# Tuning a minibinder, side chain by side chain

Our starting design is a helical, 94-residue minibinder modelled against a large polyvalent protein associated domain-containing protein.

Target: MNGSMNTKIHYLYRDADNYKVHNSCVIKGVLTPEQINVILSCCDAGEYFIPNQVGLPERKFEKIDPQVDHCWFELTRDDFEYTDQPANVPVTAQQLTDHFIAAKDSWNDCEFFEQSDQNITDLHIKM

Starting binder: VREELEELLRELRELEDALKNNPRLYPKIQWYIRFLERALNGGPSEERRRERREESPDGDPDDYDKGLETVVPIVEIFLEELEEELEEIERAQR

Predicted structure:
């Protein structure tokens, strides 16, 4: 039983020029050290994930630039902290863990291409 | 970092022709090739720096090369996906 404590999760968007946008949210419940280990093991290259595919919000730069932008966010062990702040996303600690397990080896960057209509449009040749 | 990026770019270019008839993967590998070519050829323009500085709470980075270090794992994630897709294509041809 997690009592009244929740987990605040920080994650980072970094473009190819090293400009950063810091993200955070609060999920309901306490992530155990084992759950954190599982979550991190599901990230690609040990720290890359796509937040929308595990139920977390994403914040990037307002204008997408296909020369520097991508879909990946960074998550490390130091990004988890306990808090008594109310949860602000509809995801519990167990649900988040399950979402990462489901996403492992299945991360889908095709949504980025759809959000970058200019890049996708440039790849389609007019008749 | 730069030598790693050049090696990855060469690998992607070698695979591009094999994917010409794959409508899902061909545009994707072309995108990664262009992304990597950009990473090798320059830093941010003054206009992009100005725009991104405004939205970044940390301001301008002290080390733009840290962004290049991020490009390597992102391309490697795609190569792992590509390897899995090529294995499935090979299996389906049996």
């Amino acid at each position: 039983m997690n009592g009244s404590m929740n987990t605040k999760i920080h994650y980072l968007y970094r473009d190819a020029d090293n400009y950063k946008v810091h993200n955070s949210c609060v999920i309901k419940g306490v992530l155990t050290p084992e759950q954190i280990n599982v979550i991190l093991s599901c990230c690609d290259a040990g720290e890359y994930f796509i937040p929308n595919q595990v139920g977390l919000p994403e914040r990037k730069f307002e204008k997408i630039d296909p020369q520097v932008d991508h879909c990946w966010f960074e998550l490390t062990r130091d990004d988890f902290e306990y808090t008594d702040q109310p949860a602000n996303v509809p995801v519990t600690a167990q649900q988040l863990t399950d979402h990462f397990i489901a996403a492992k080896d299945s991360w889908n960057d095709c949504e980025f291409f759809e959000q970058s209509d200019q890049n996708i449009t440039d790849l389609h040749i007019k008749m | 970092v730069r030598e790693e990026l050049e090696e990855l770019l060469r690998e992607l270019r070698e695979l591009e022709d094999a994917l010409k008839n794959n409508p899902r993967l061909y545009p994707k590998i072309q995108w990664y090739i262009r992304f990597l070519e950009r990473a090798l050829n320059g830093g941010p323009s003054e206009e992009r720096r100005r725009e991104r500085r405004e939205e970044s709470p940390d301001g301008d980075p002290d080390d733009y090369d840290k962004g290049l270090e991020t490009v390597v794992p992102i391309v490697e994630i795609f190569l792992e996906e590509l390897e899995e897709e090529l294995e499935e294509i090979e299996r389906a041809q049996r």

Binder helix 2 lays Trp31 and Tyr32 against target Phe113. Helix 3 reaches target aspartates with Arg48 and Arg52, the following loop runs past target Tyr19, and helix 4 covers target Tyr48 and Trp72.

All structures and outcomes here come from computation, not experiment. Each variant is compared with the parent sequence, the best design so far, and only improvements are carried forward. Residues belong to the binder unless marked as the target's.

## Variant 1

Would p.Asp58Glu with p.Asp60Asn likely compromise the binder's hold?

Result: Unlikely; the predicted hold stays about the same. In the loop, the longer Glu58 keeps the hydrogen bond to target His22 and adds packing, while Asn60 loses the bond to target Tyr19. These changes may offset each other.

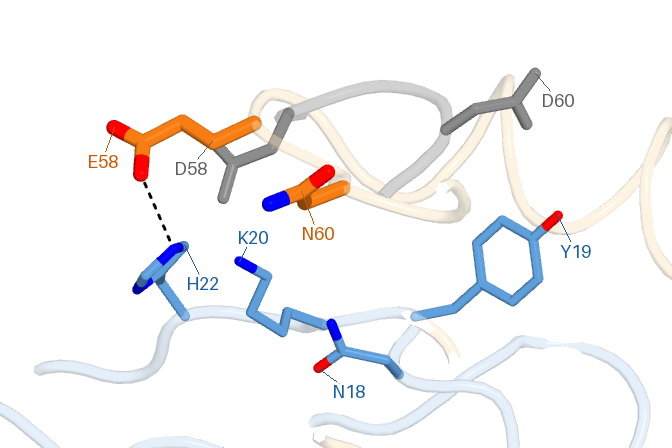
Mutations p.Asp58Glu and p.Asp60Asn (old side chains gray, new orange) near target Tyr19 and His22 (blue). Dashes in these pictures mark polar contacts in a single prediction; a bond that most other predictions lack is treated as absent in the text.

## Variant 2

Could p.Tyr32Leu with p.Leu68Pro give a tighter hold?

Result: No, the modelled hold stays similar. Leu32 gives up tyrosine's hydrogen bond to target Asp109 and its contact with target Phe113. The binder shifts, however, bringing Pro27 against that ring, which may compensate. Pro68 makes no lasting contact.

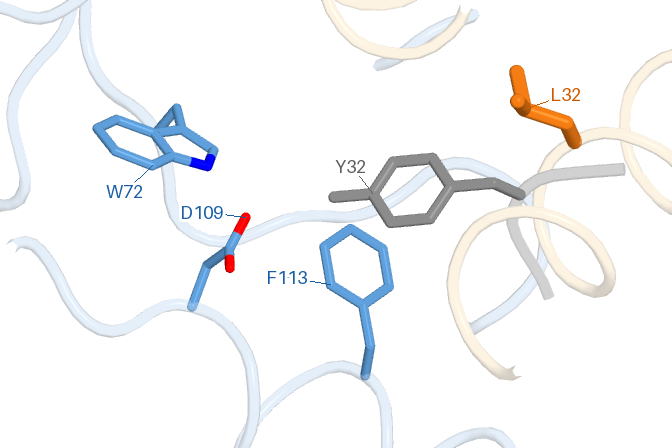
Mutation p.Tyr32Leu near target Asp109 and Phe113.

## Variant 3

Is p.Tyr32Lys with p.Arg53Tyr favourable or unfavourable for binding?

Result: Unfavourable, by prediction. Lys32 leaves target Phe113 and forms a salt bridge with target Asp109, while Lys28 loses its own. The two lysines may compete for one partner. Position 53 only grazes target Tyr19 either way.

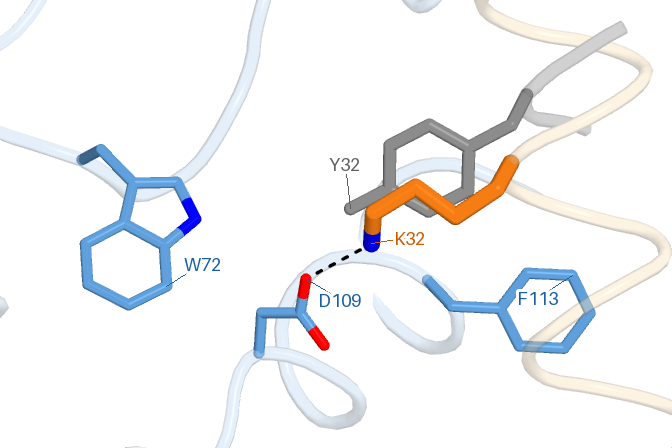
Mutation p.Tyr32Lys near target Asp109 and Phe113.

## Variant 4

Does p.Pro57Asp with p.Glu80Arg strengthen binding?

Result: Yes, predicted binding strengthens. Where proline merely brushed the surface, Asp57 hydrogen-bonds to the backbone of target Lys20 and His22 and pairs with target Arg59. Unlike proline, it offers a backbone NH and a charge. In helix 4, Arg80 turns an idle position into a salt bridge with target Asp44. Either mutation may contribute, and both enter the parent sequence.

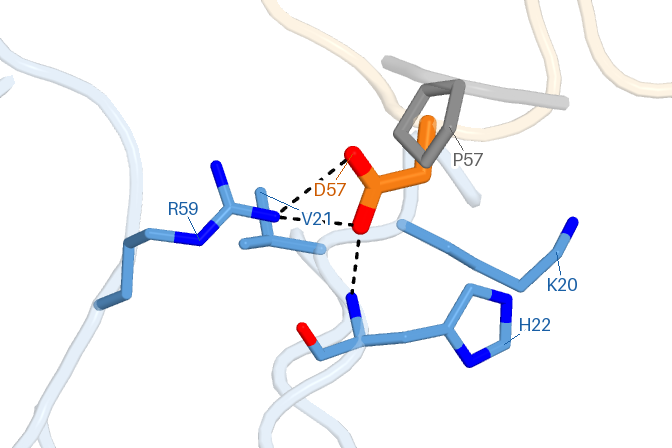
Mutation p.Pro57Asp near target Lys20, His22 and Arg59.

## Variant 5

In your opinion, does p.Pro61Gly with p.Asp62Gly push affinity up or down?

Result: Up, in the model. Proline's packing against target Asn18 and Tyr19 fades, but position 62, previously unengaged, bonds backbone to backbone with target Asp17. Thr70 gains a hydrogen bond to target Asp15, and Glu51 pairs with target Lys63. Glycine's flexibility plausibly lets the loop settle better. Both mutations join the parent sequence.

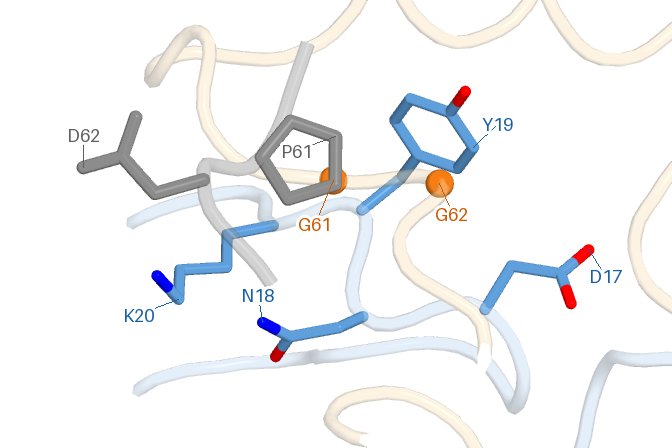
Mutations p.Pro61Gly and p.Asp62Gly near target Asp17, Asn18 and Tyr19.

## Variant 6

Would p.Arg48Tyr with p.Ile74Phe likely compromise the hold?

Result: Yes, the predicted loss is large. Tyr48 packs broadly and hydrogen-bonds to target Asp15, but loses arginine's salt bridges to target Asp17 and Asp65. A neutral ring probably suits this acidic patch poorly. Phe74 also loses isoleucine's contact with target Trp72, so the blame may be shared.

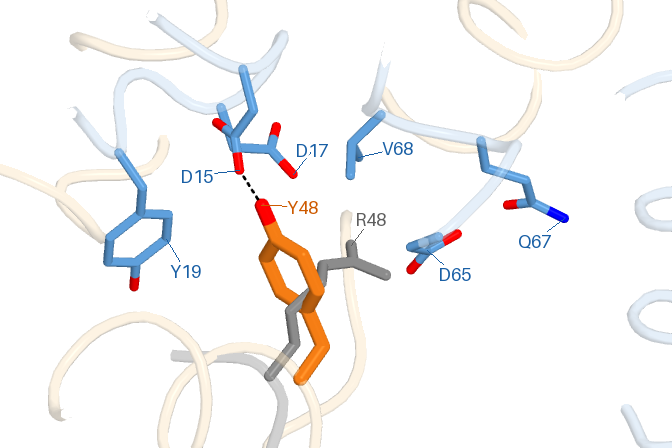
Mutation p.Arg48Tyr near target Asp15, Asp17 and Asp65.

## Variant 7

Could p.Arg24His with p.Arg52Trp tighten the hold?

Result: No, a looser hold is predicted. Arg52 bridges target Asp15 and Asp69 and bonds to the backbone of target Lys63. Tryptophan retains only the packing against target Tyr19, suggesting that bulk cannot replace charge. His24, in a loop, hardly reaches the target.

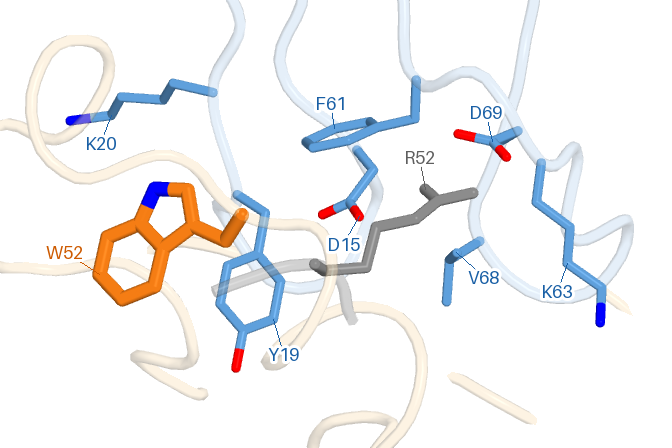
Mutation p.Arg52Trp near target Asp15, Tyr19 and Asp69.

## Variant 8

Is p.Lys28Tyr with p.Phe35Ser favourable or unfavourable?

Result: Strongly unfavourable, as computed. In the parent sequence, Lys28 pairs with target Asp109, and Phe35 rests on target Ala16, Gln67 and Val68. The variant cannot be placed reliably, so its contacts are unknown. Removing both a charge and a hydrophobic anchor may unseat helix 2.

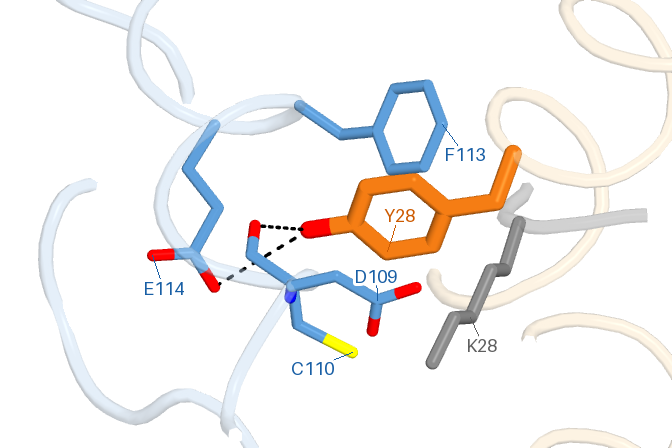
Mutation p.Lys28Tyr with target Asp109 and Phe113.

## Variant 9

Does p.Pro44Ile with p.Arg48Asp strengthen binding?

Result: No, predicted binding gets much weaker. Asp48 forfeits arginine's salt bridges and puts a negative charge beside target Asp65, probably turning attraction into repulsion. Ile44 also loses proline's packing against target Asp17.

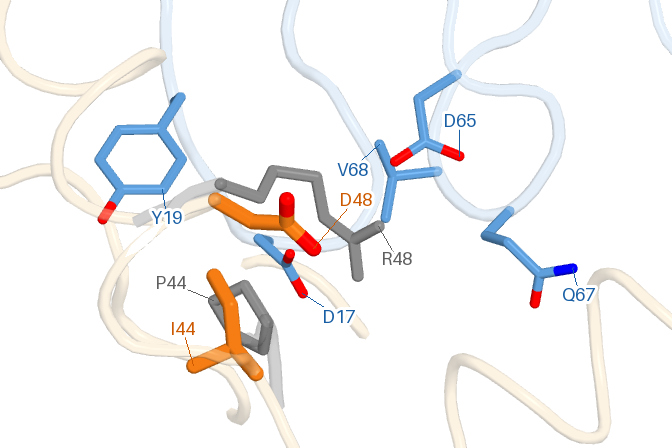
Mutations p.Arg48Asp and p.Pro44Ile near target Asp17 and Asp65.

## Variant 10

Would you say p.Lys28Arg with p.Glu55Gln pushes affinity up or down?

Result: Sharply down, in the model. Yet Arg28 keeps the salt bridge to target Asp109, and Gln55 keeps the bond to target Glu62's backbone while removing a like charge. Elsewhere, Glu51 loses its salt bridge and Thr70 its hydrogen bond, but the local contacts do not explain so large a drop.

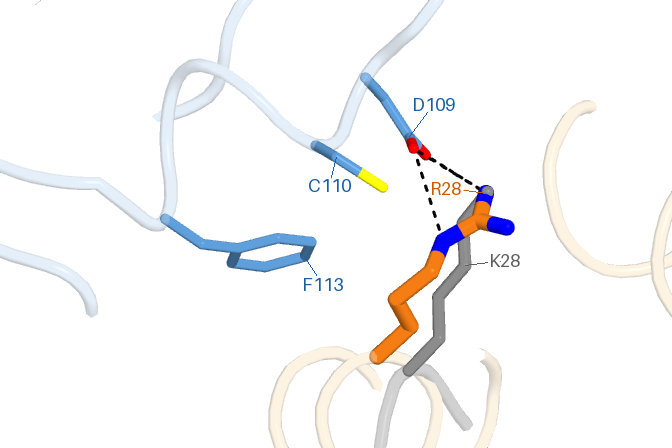
Mutation p.Lys28Arg near target Asp109, Cys110 and Phe113.

## Variant 11

Would p.Arg38Tyr with p.Arg53Glu likely compromise the hold?

Result: Yes, severely, by prediction. In helix 2, Tyr38 trades a salt bridge with target Asp17 for a hydrogen bond and extra packing, while Glu53 settles against target Tyr19. Removing two positive charges near an acidic surface may outweigh those gains.

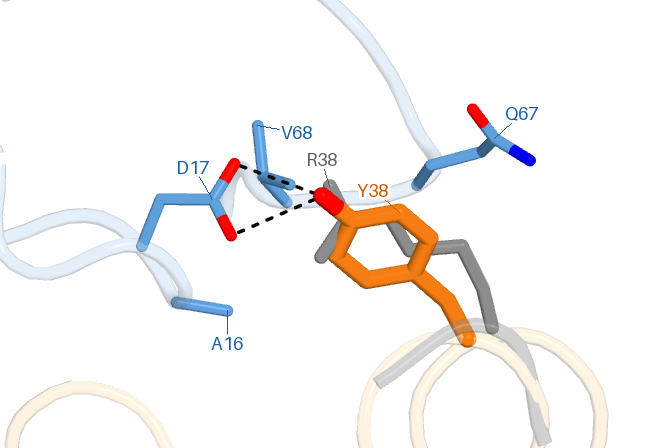
Mutation p.Arg38Tyr near target Asp17, Gln67 and Val68.

## Variant 12

Could p.Glu51Asp with p.Arg52Leu give a tighter hold?

Result: No, the modelled hold loosens. The shorter Asp51 no longer reaches target Lys63. Leu52 still touches target Phe61 but cannot pair with target Asp15 or Asp69. Arg48 switches from target Asp65 to target Asp15, apparently an incomplete repair.

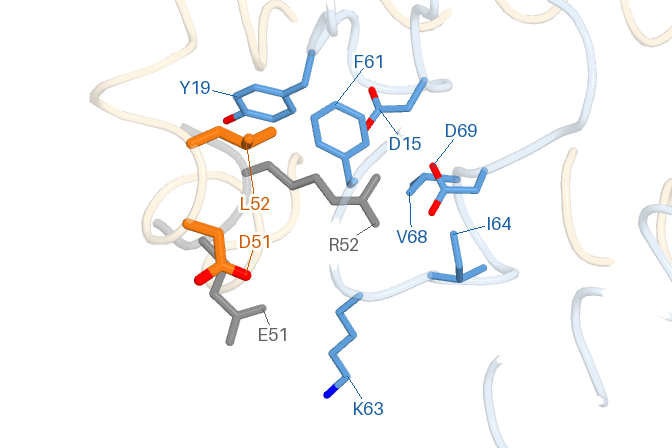
Mutations p.Arg52Leu and p.Glu51Asp near target Asp15, Lys63 and Asp69.

## Variant 13

Is p.Arg49Lys with p.Glu51Asp favourable or unfavourable?

Result: Highly unfavourable, as predicted here. Both charges are conserved, and position 49 still just skims target Tyr19. However, Asp51 loses the bridge to target Lys63, and Arg38 loses its own to target Asp17. Reach may matter, though the size of the loss is not fully explained.

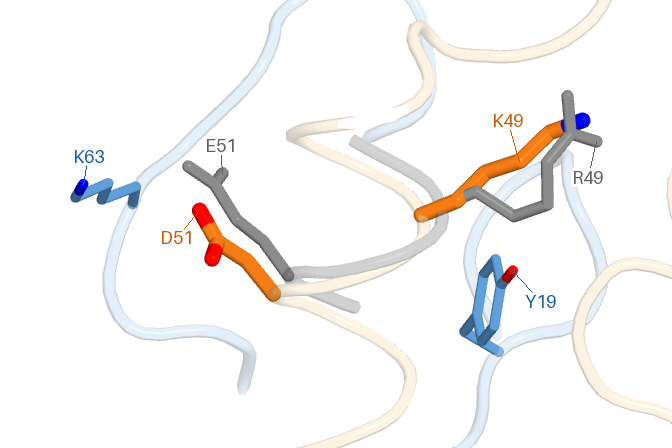
Mutations p.Glu51Asp and p.Arg49Lys near target Tyr19 and Lys63.

## Variant 14

Does p.Arg52Phe with p.Lys66His strengthen binding?

Result: No, computed binding is far weaker. Phe52 retains only the contact with target Phe61, and the binder shifts. His66 rests on target Asn18 as lysine did, making the lost Arg52 salt bridges the likelier cause.

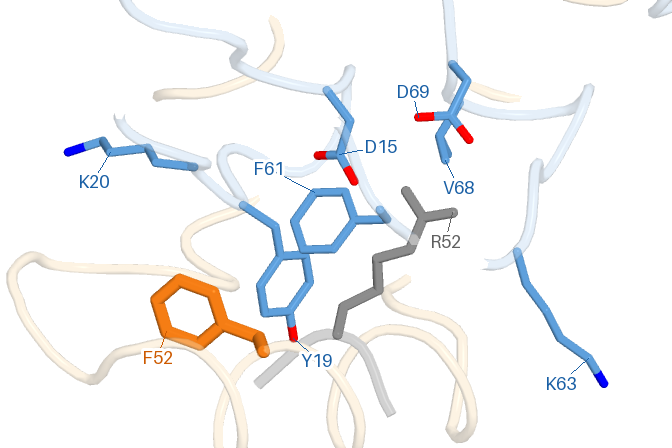
Mutation p.Arg52Phe near target Asp15, Phe61 and Asp69.

## Variant 15

In your view, does p.Tyr26Leu with p.Pro73Ser push affinity up or down?

Result: Down, by prediction. Position 26 has no lasting target contact either way, and Ser73 meets target Tyr48 as proline did. Polar serine may suit that ring less well, and Glu51 and Thr70 lose polar contacts, but the cause is unclear.

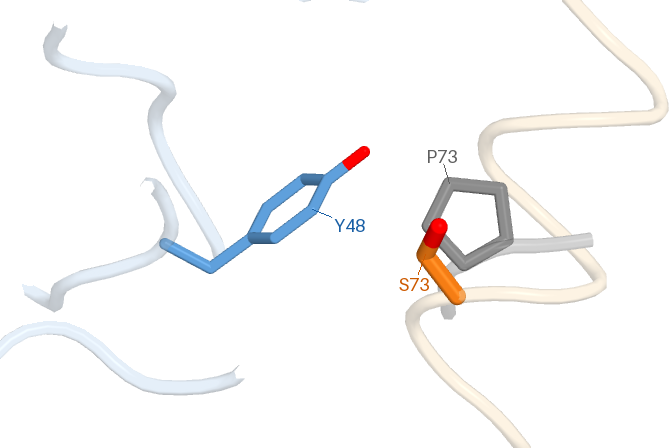
Mutation p.Pro73Ser near target Tyr48.

## Variant 16

Would p.Lys28Ala with p.Arg38Tyr likely compromise the hold?

Result: Yes, a much looser hold is expected. Ala28 still touches target Phe113, and Tyr38 target Gln67, but the salt bridges to target Asp109 and Asp17 disappear. Packing alone seems a poor substitute along helix 2.

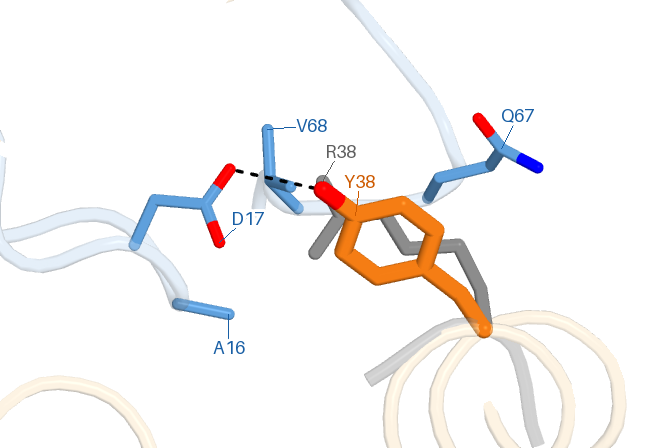
Mutation p.Arg38Tyr near target Asp17 and Gln67.

## What this target wants

The best design carries p.Pro57Asp, p.Pro61Gly, p.Asp62Gly and p.Glu80Arg. It is predicted to bind far better than the start, with a confidently modelled interface.

Final binder: VREELEELLRELRELEDALKNNPRLYPKIQWYIRFLERALNGGPSEERRRERREESDDGDGGDYDKGLETVVPIVEIFLRELEEELEEIERAQR

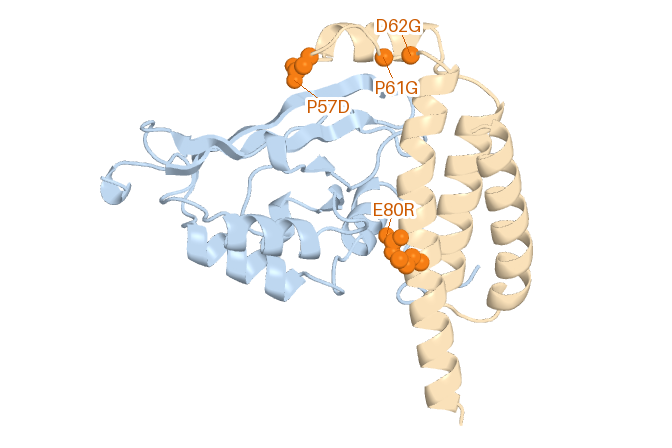
The final complex, with the target pale blue, the binder pale orange and the mutated side chains as orange spheres.

Because mutations come in pairs, lessons about single positions are inferences. The predictions favour long, positive side chains facing the target's aspartates: Lys28 for target Asp109, Arg38 and Arg48 for target Asp17, Arg52 for target Asp15 and Asp69, and Arg80 for target Asp44. Acids fit where they reach a positive partner, as Glu51 does with target Lys63 and Asp57 with target Arg59.

The favoured design also has flexible glycines at 61 and 62, aromatic packing from Trp31 and Phe35, and nonpolar Pro73, Ile74 and Ile77 against the target's rings. The predictions argue against replacing the salt-bridging arginines with rings, leucine or acids, and against shortening Glu51. Even swaps that conserve charge should not be assumed harmless.